The target was bL9, a protein of the large ribosomal subunit, from Brockia lithotrophica. Its binding site combined a loop, a short stretch of strand and the start of a helix bearing exposed phenylalanines.

Target sequence: MKVVFLADVPGHGRKGEVKDVSDGFARNFLFPRKLAEPATEGVLRHLAHEKEKHAQGEARKRKTALERKKALESLTLRIPVRLGESGRLHGAVTSQMIAEFLRERGIDVEKRQILLENPIRHPGAYVVPVKLYAEITAELRIEVVPEGEGR

The starting design, a 91-residue minibinder: MLSRRERRRRRRLRRELLRDLRKDIEETVTFFRGLKKPKNGKRELLQPLELFYRNARRDARAEGFSREEIREMRREFRRMRRRAIRKYLRR

Predicted complex (target, then binder):
């Protein structure tokens, strides 16, 4: 009979799969253990609806990420910093700092999304990847500029 | 006394019951062989197999199978069960 697996069933199928199994295995083993249910027309329609709902949610998330990518790539984030004795920063520009500056510009990005290998220790121009959703990343332009002198 | 037609029907039913029983057992062994750390593995395998046999025996009795025919089915089941245990233990 056709069944829908309610959990991963070794050697037979994964959760949500529809497969044929022997009748006795389904009725006397899978159903009592809630590992599967009969693949009735109603169950199949429900599964198709849930798949569509999930796909629509994923598409919306991707669309939002692409819009955020455009917004991030359309700006250059200027970060004023103080220089130390050697021309290095008195501290460092971190992912946390970048996230905070982005938030001030109305862009809500968490520090874990900012893929900065090493803290920035010198003034200059940098391009930092920002992970948005799935495989979608933005290339954020940052200008680390000295603070104070004539602006 | 069964007619010739009824004897042919029962032999066909016997073959079908044993085929279905074998298939049920094989699919259950496939499940248990796929478990990483099954609790009481052999015991847990045997429980559903005994249930499959009891249901097949009930169906055979409802179709009027003789005591000898039931004993033959039991012997076939015992062979299937032994094979299932070996398959499970040789993972």
């Amino acid at each position: 009979m056709k069944v829908v697996f309610l959990a991963d069933v070794p050697g037979h199928g994964r959760k949500g799969e529809v497969k044929d199994v022997s009748d006795g295995f389904a009725r006397n083993f899978l159903f009592p253990r809630k590992l599967a249910e009969p693949a009735t027309e109603g169950v199949l329609r429900h599964l198709a609806h849930e798949k569509e709902k999930h796909a629509q949610g994923e598409a919306r998330k991707r669309k939002t990420a692409l819009e955020r990518k455009k917004a991030l790539e359309s700006l250059t984030l200027r970060i004023p910093v103080r220089l130390g004795e050697s021309g290095r920063l008195h501290g460092a520009v971190t992912s946390q700092m970048i996230a905070e500056f982005l938030r001030e510009r109305g862009i809500d990005v968490e520090k874990r999304q900012i893929l900065l290998e090493n803290p920035i220790r010198h003034p200059g121009a940098y391009v930092v990847p920002v992970k948005l959703y799935a495989e979608i990343t933005a290339e954020l332009r940052i200008e680390v500029v000295p603070e104070g002198e004539g602006r | 006394m069964l007619s010739r037609r009824e004897r042919r029907r029962r032999r066909r039913l016997r073959r079908e019951l044993l085929r279905d029983l074998r298939k049920d057992i094989e699919e259950t062994v496939t499940f248990f062989r796929g478990l990483k750390k099954p609790k009481n593995g052999k015991r847990e395998l045997l429980q559903p197999l005994e249930l499959f046999y009891r249901n097949a025996r009930r169906d055979a009795r409802a179709e009027g199978f003789s005591r000898e025919e039931i004993r033959e089915m039991r012997r076939e089941f015992r062979r299937m069960r032994r094979r299932a245990i070996r398959k499970y233990l040789r993972r």

On the binder's first helix, Asp24 and Glu27 hydrogen-bonded around target Ser22, while Thr28, Phe31 and Phe32 met a hydrophobic patch around target Phe25 and Phe29. The second helix added contacts near target Asn28. All structures and binding effects described here were predicted by computer rather than measured.

## Variant 1: Asp24→Ser

Asp24→Ser was predicted to strengthen binding and became the running best. The aspartate had hydrogen-bonded to target Ser22 and the backbone of Gly24 and Phe25. Serine rested against the latter two and bonded to Ser22 through its own backbone. Meanwhile, binder Asp20 gained a hydrogen bond to the backbone of target Asp23, despite their like charges. The smaller residue may have let the helix settle more favorably.

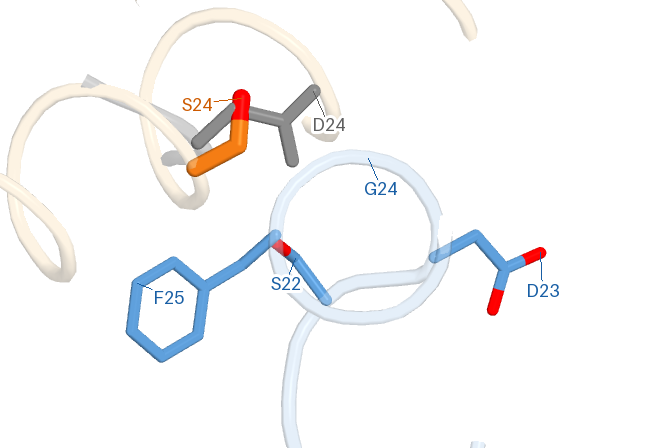
Asp24→Ser beside target Ser22, Asp23, Gly24 and Phe25, with the old side chain gray, the new one orange and target residues blue. Each close-up shows one of several predicted models, with close polar atoms joined by dashes; some don't hold up in repeat predictions, and the text doesn't count them.

## Variant 2: Glu27→Asp

With Glu27→Asp, the modelled interface deteriorated. Aspartate kept the hydrogen bonds to target His12 and Ser22 but no longer packed against Val21 and Ser22. Since the charge was unchanged, glutamate's extra reach probably mattered.

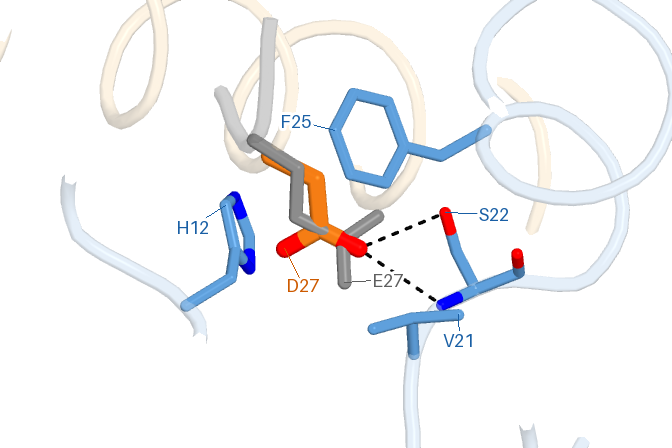
Glu27→Asp among target His12, Val21, Ser22 and Phe25.

## Variant 3: Phe32→Tyr

Phe32→Tyr scored about level with the running best and was not kept. Either ring lay against target Phe29, and the added hydroxyl found no hydrogen-bond partner on the target.

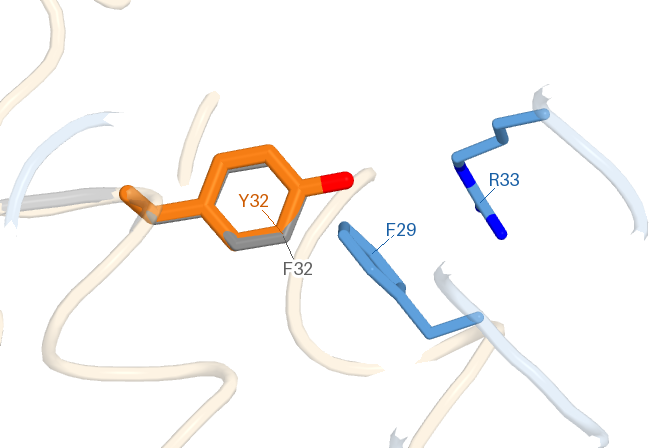
Phe32→Tyr near target Phe29 and Arg33.

## Variant 4: Phe52→Asn

Predicted binding hardly moved with Phe52→Asn, so phenylalanine stayed. On the second helix, its ring had touched target Asn28 and Phe29. Asparagine gave up Phe29 but reached Gly24 and hydrogen-bonded to Asn28, apparently an even trade.

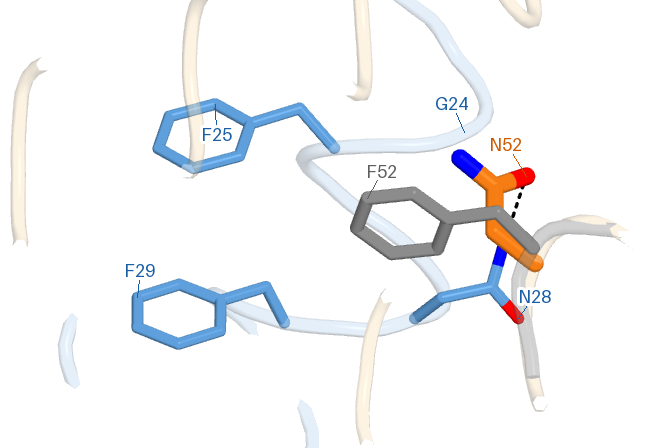
Phe52→Asn with target Gly24, Phe25, Asn28 and Phe29.

## Variant 5: Asp20→Leu + Thr30→Asn + Phe52→Ser

This combination scored far below the running best. It replaced the binder's backbone-bonding partner for target Asp23 and Gly24, the threonine against Gly11 and His12, and the ring beside Asn28 and Phe29. The variant could not be placed reliably, leaving its contacts and the responsible change unknown.

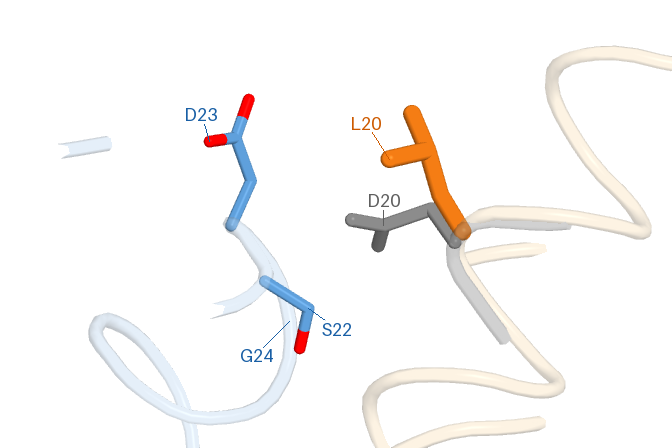
Asp20→Leu near target Ser22, Asp23 and Gly24, with the variant laid onto the earlier pose.

## Variant 6: Phe31→Gln + Phe32→Leu + Gly34→Asp

Together, these changes were predicted to weaken binding greatly, and no convincing complex emerged. Binder Phe31 had touched target Val9, Pro10, Phe29 and Leu35, while Phe32 met target Phe29 and Gly34 grazed Pro10. Polar groups may have suited this oily surface poorly, though no change was tested alone.

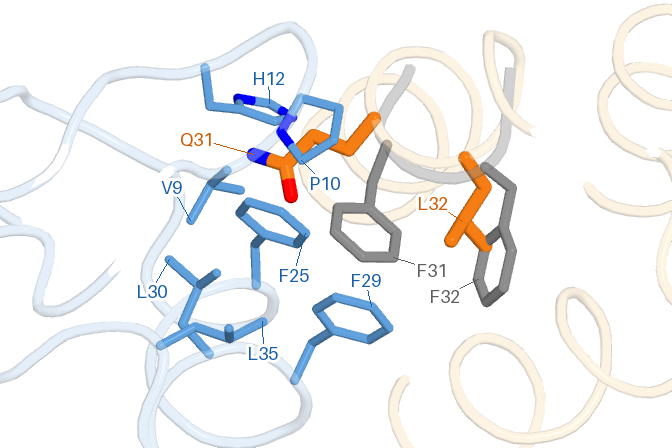
Phe31→Gln + Phe32→Leu overlaid on the earlier pose, near target Val9, Pro10, Phe29 and Leu35.

## Variant 7: Glu27→Asp + Phe32→Glu + Phe52→Met

The modelled interface deteriorated sharply, leaving no trustworthy binding arrangement. Shortening binder Glu27 had already hurt on its own. Removing both rings from beside target Phe29, and putting a charge in place of one, may have compounded that loss.

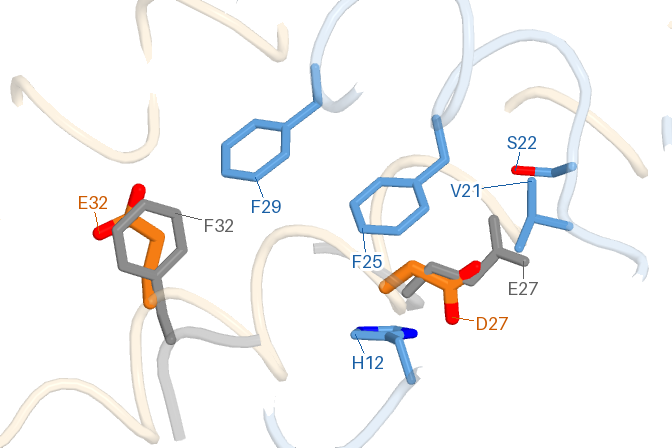
Glu27→Asp + Phe32→Glu with target His12, Val21, Ser22, Phe25 and Phe29.

## Variant 8: Glu27→Thr + Phe31→Tyr + Leu35→Met

This variant scored far below the running best, and its placement was uncertain. Threonine was probably too short to reproduce glutamate's bonds to target Ser22, while tyrosine brought a hydroxyl to a hydrophobic spot. Binder Leu35, in a loop, had only brushed target Pro10. The effects could not be separated.

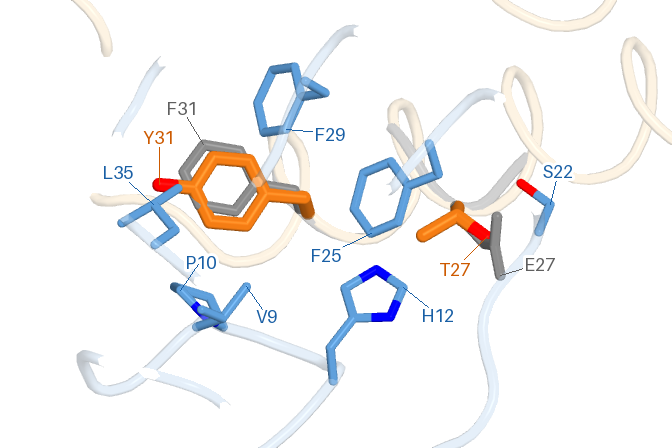
Glu27→Thr + Phe31→Tyr superimposed on the earlier pose, near target Val9, Pro10, His12, Ser22 and Phe29.

## Variant 9: Asp20→Lys + Glu27→Leu + Phe31→Leu

Binding was predicted to weaken severely with these changes. They removed the binder carboxylates that had bonded to the target backbone from Ser22 to Gly24, along with the ring between target Pro10 and Phe29. Without a dependable model of the complex, any of these losses could have been responsible.

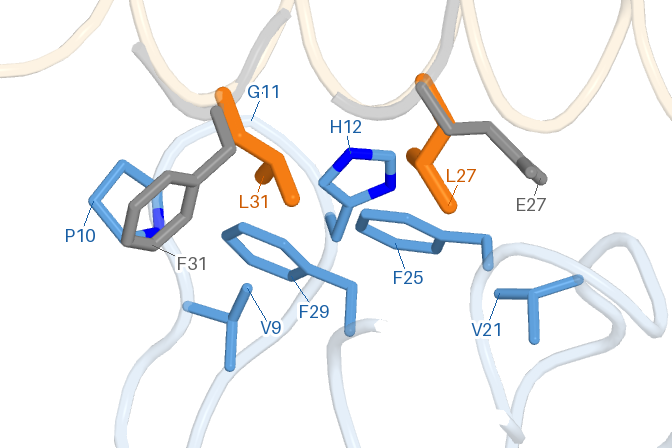
Glu27→Leu + Phe31→Leu laid onto the earlier pose, near target Pro10, His12, Val21, Phe25 and Phe29.

## Variant 10: Ser24→Pro

Ser24→Pro left predicted binding about the same, and serine was retained. Proline still sat against target Gly24 and Phe25, but the bond to Ser22 disappeared, as did binder Asp20's contacts with target Asp23. Those contacts therefore seemed an incomplete explanation for serine's earlier gain; shedding the charge at position 24 may also have helped.

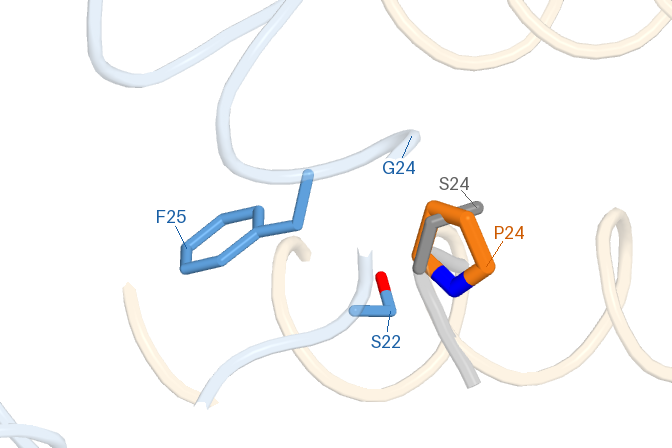
Ser24→Pro beside target Ser22, Gly24 and Phe25.

## Variant 11: Phe52→Tyr

Phe52→Tyr scored on a par with the running best and was set aside. Tyrosine kept the contacts with target Asn28 and Phe29 and added Gly24, while binder Asp20 lost its packing against target Asp23. Position 52 again looked tolerant.

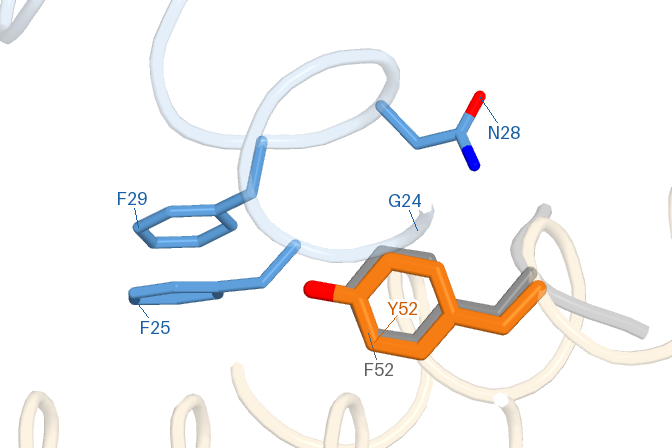
Phe52→Tyr with target Gly24, Phe25, Asn28 and Phe29.

## Variant 12: Thr28→Ile + Gly34→Ala + Pro48→Ala

The modelled interface improved, and these changes joined Ser24 in the running best. Ile28 spanned target Phe25 and Phe29, where threonine had been touching only Phe29. Ala34 and neighboring binder Leu35 settled against target Pro10. Binder Lys23 and Asn55 also gained packing, on target Val21 and Asn28 respectively, while positions 32 and 48 lost touch with target Phe29.

Better hydrophobic coverage plausibly helped, as might alanine's preference for helices, but no single change could be credited.

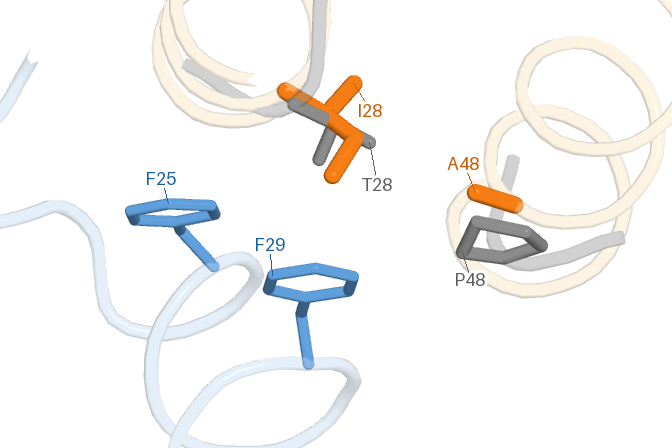
Thr28→Ile + Pro48→Ala near target Phe25 and Phe29.

## Variant 13: Asp20→Asn + Lys23→Phe + Phe31→Trp

This set scored far below the new running best. Asn20 made no lasting target contact, Phe23 kept target Ser22 but lost Val21, and Trp31 kept target Phe29 but lost Val9 and Pro10. Tryptophan may have been too bulky beside that loop, although losing Asp20's hydrogen bonds could also have contributed.

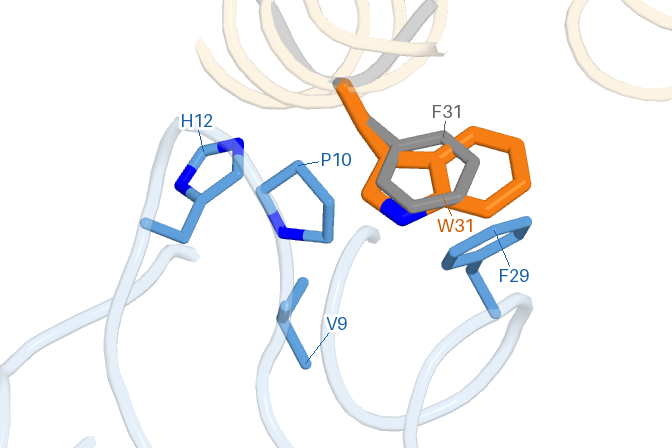
Phe31→Trp with target Val9, Pro10, His12 and Phe29.

## Variant 14: Glu27→Ile

Glu27→Ile was predicted to weaken binding greatly. Isoleucine still touched target His12 and Phe25, but the hydrogen bonds to His12 and Ser22 vanished. The binder shifted, its Asp20 leaving target Asp23 and its Phe32 meeting target Phe29 and Arg33. Glutamate's polar network had apparently anchored the helix in a way that extra packing could not replace.

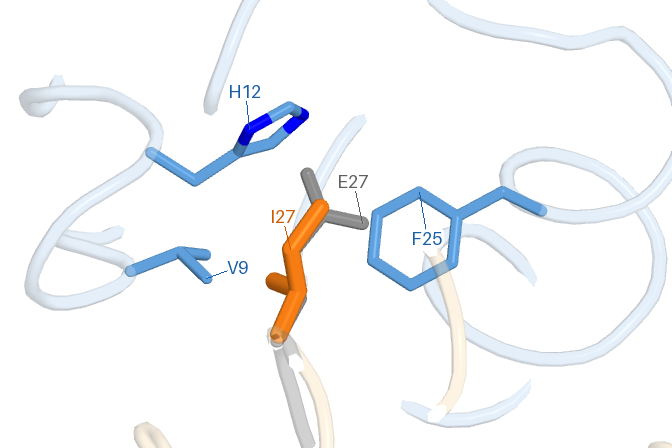
Glu27→Ile near target Val9, His12 and Phe25, with the old binder laid onto the new pose.

## Variant 15: Asp20→Glu + Ile28→Leu + Phe52→Tyr

Under these changes, the modelled interface deteriorated. Glu20 only skimmed target Ser22 and Asp23, losing aspartate's hydrogen bonds. Leu28 kept just target Phe29 and Tyr52 just Asn28, so both left target Phe25. Tyrosine had been neutral in an earlier background, which pointed tentatively to the other changes.

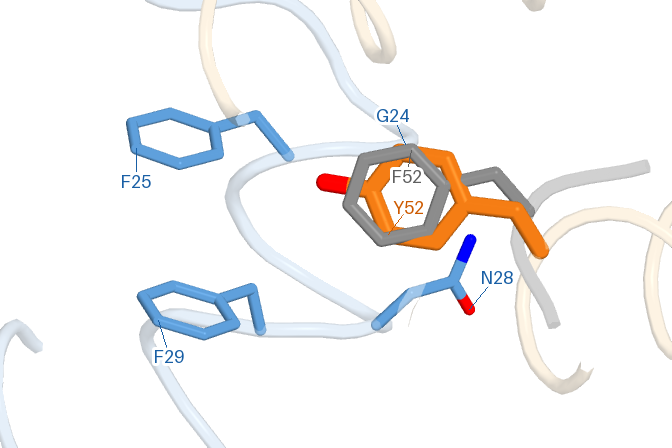
Phe52→Tyr beside target Gly24, Phe25, Asn28 and Phe29.

## What the target wanted

The best design overall was variant 12, carrying Asp24→Ser + Thr28→Ile + Gly34→Ala + Pro48→Ala. It scored above the starting design and had a confidently modelled interface.

Final sequence: MLSRRERRRRRRLRRELLRDLRKSIEEIVTFFRALKKPKNGKRELLQALELFYRNARRDARAEGFSREEIREMRREFRRMRRRAIRKYLRR

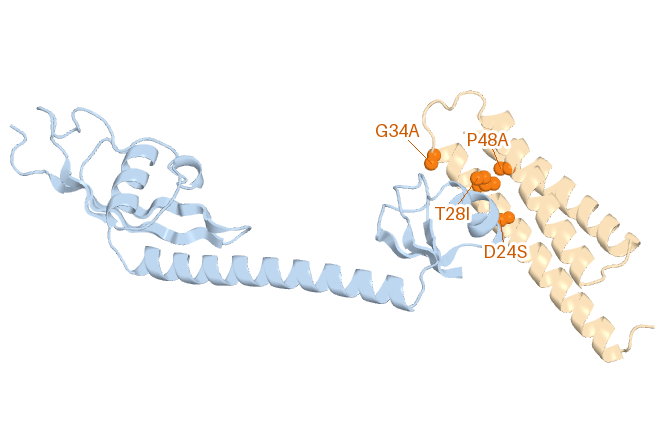
The final complex, with the target pale blue, the binder pale orange and side chains that differ from the start as orange spheres.

The predictions favored a polar anchor beside a closely fitted hydrophobic patch. The clearest preference was for binder Glu27, hydrogen-bonded to target Ser22 and packed among His12, Val21 and Phe25. Nearby, they favored a small, uncharged residue at position 24. Evidence from combined changes also supported Asp20 against the target backbone, Ile28 across target Phe25 and Phe29, Phe31 between target Val9, Pro10 and Phe29, and Ala34 against target Pro10.

Binder positions 32 and 52 were more forgiving: both accepted tyrosine, and 52 also took asparagine. The predictions argued against shortening Glu27, making it hydrophobic or restoring aspartate at 24. Less conclusively, they also disfavored replacing Asp20 or Phe31, even with close chemical relatives.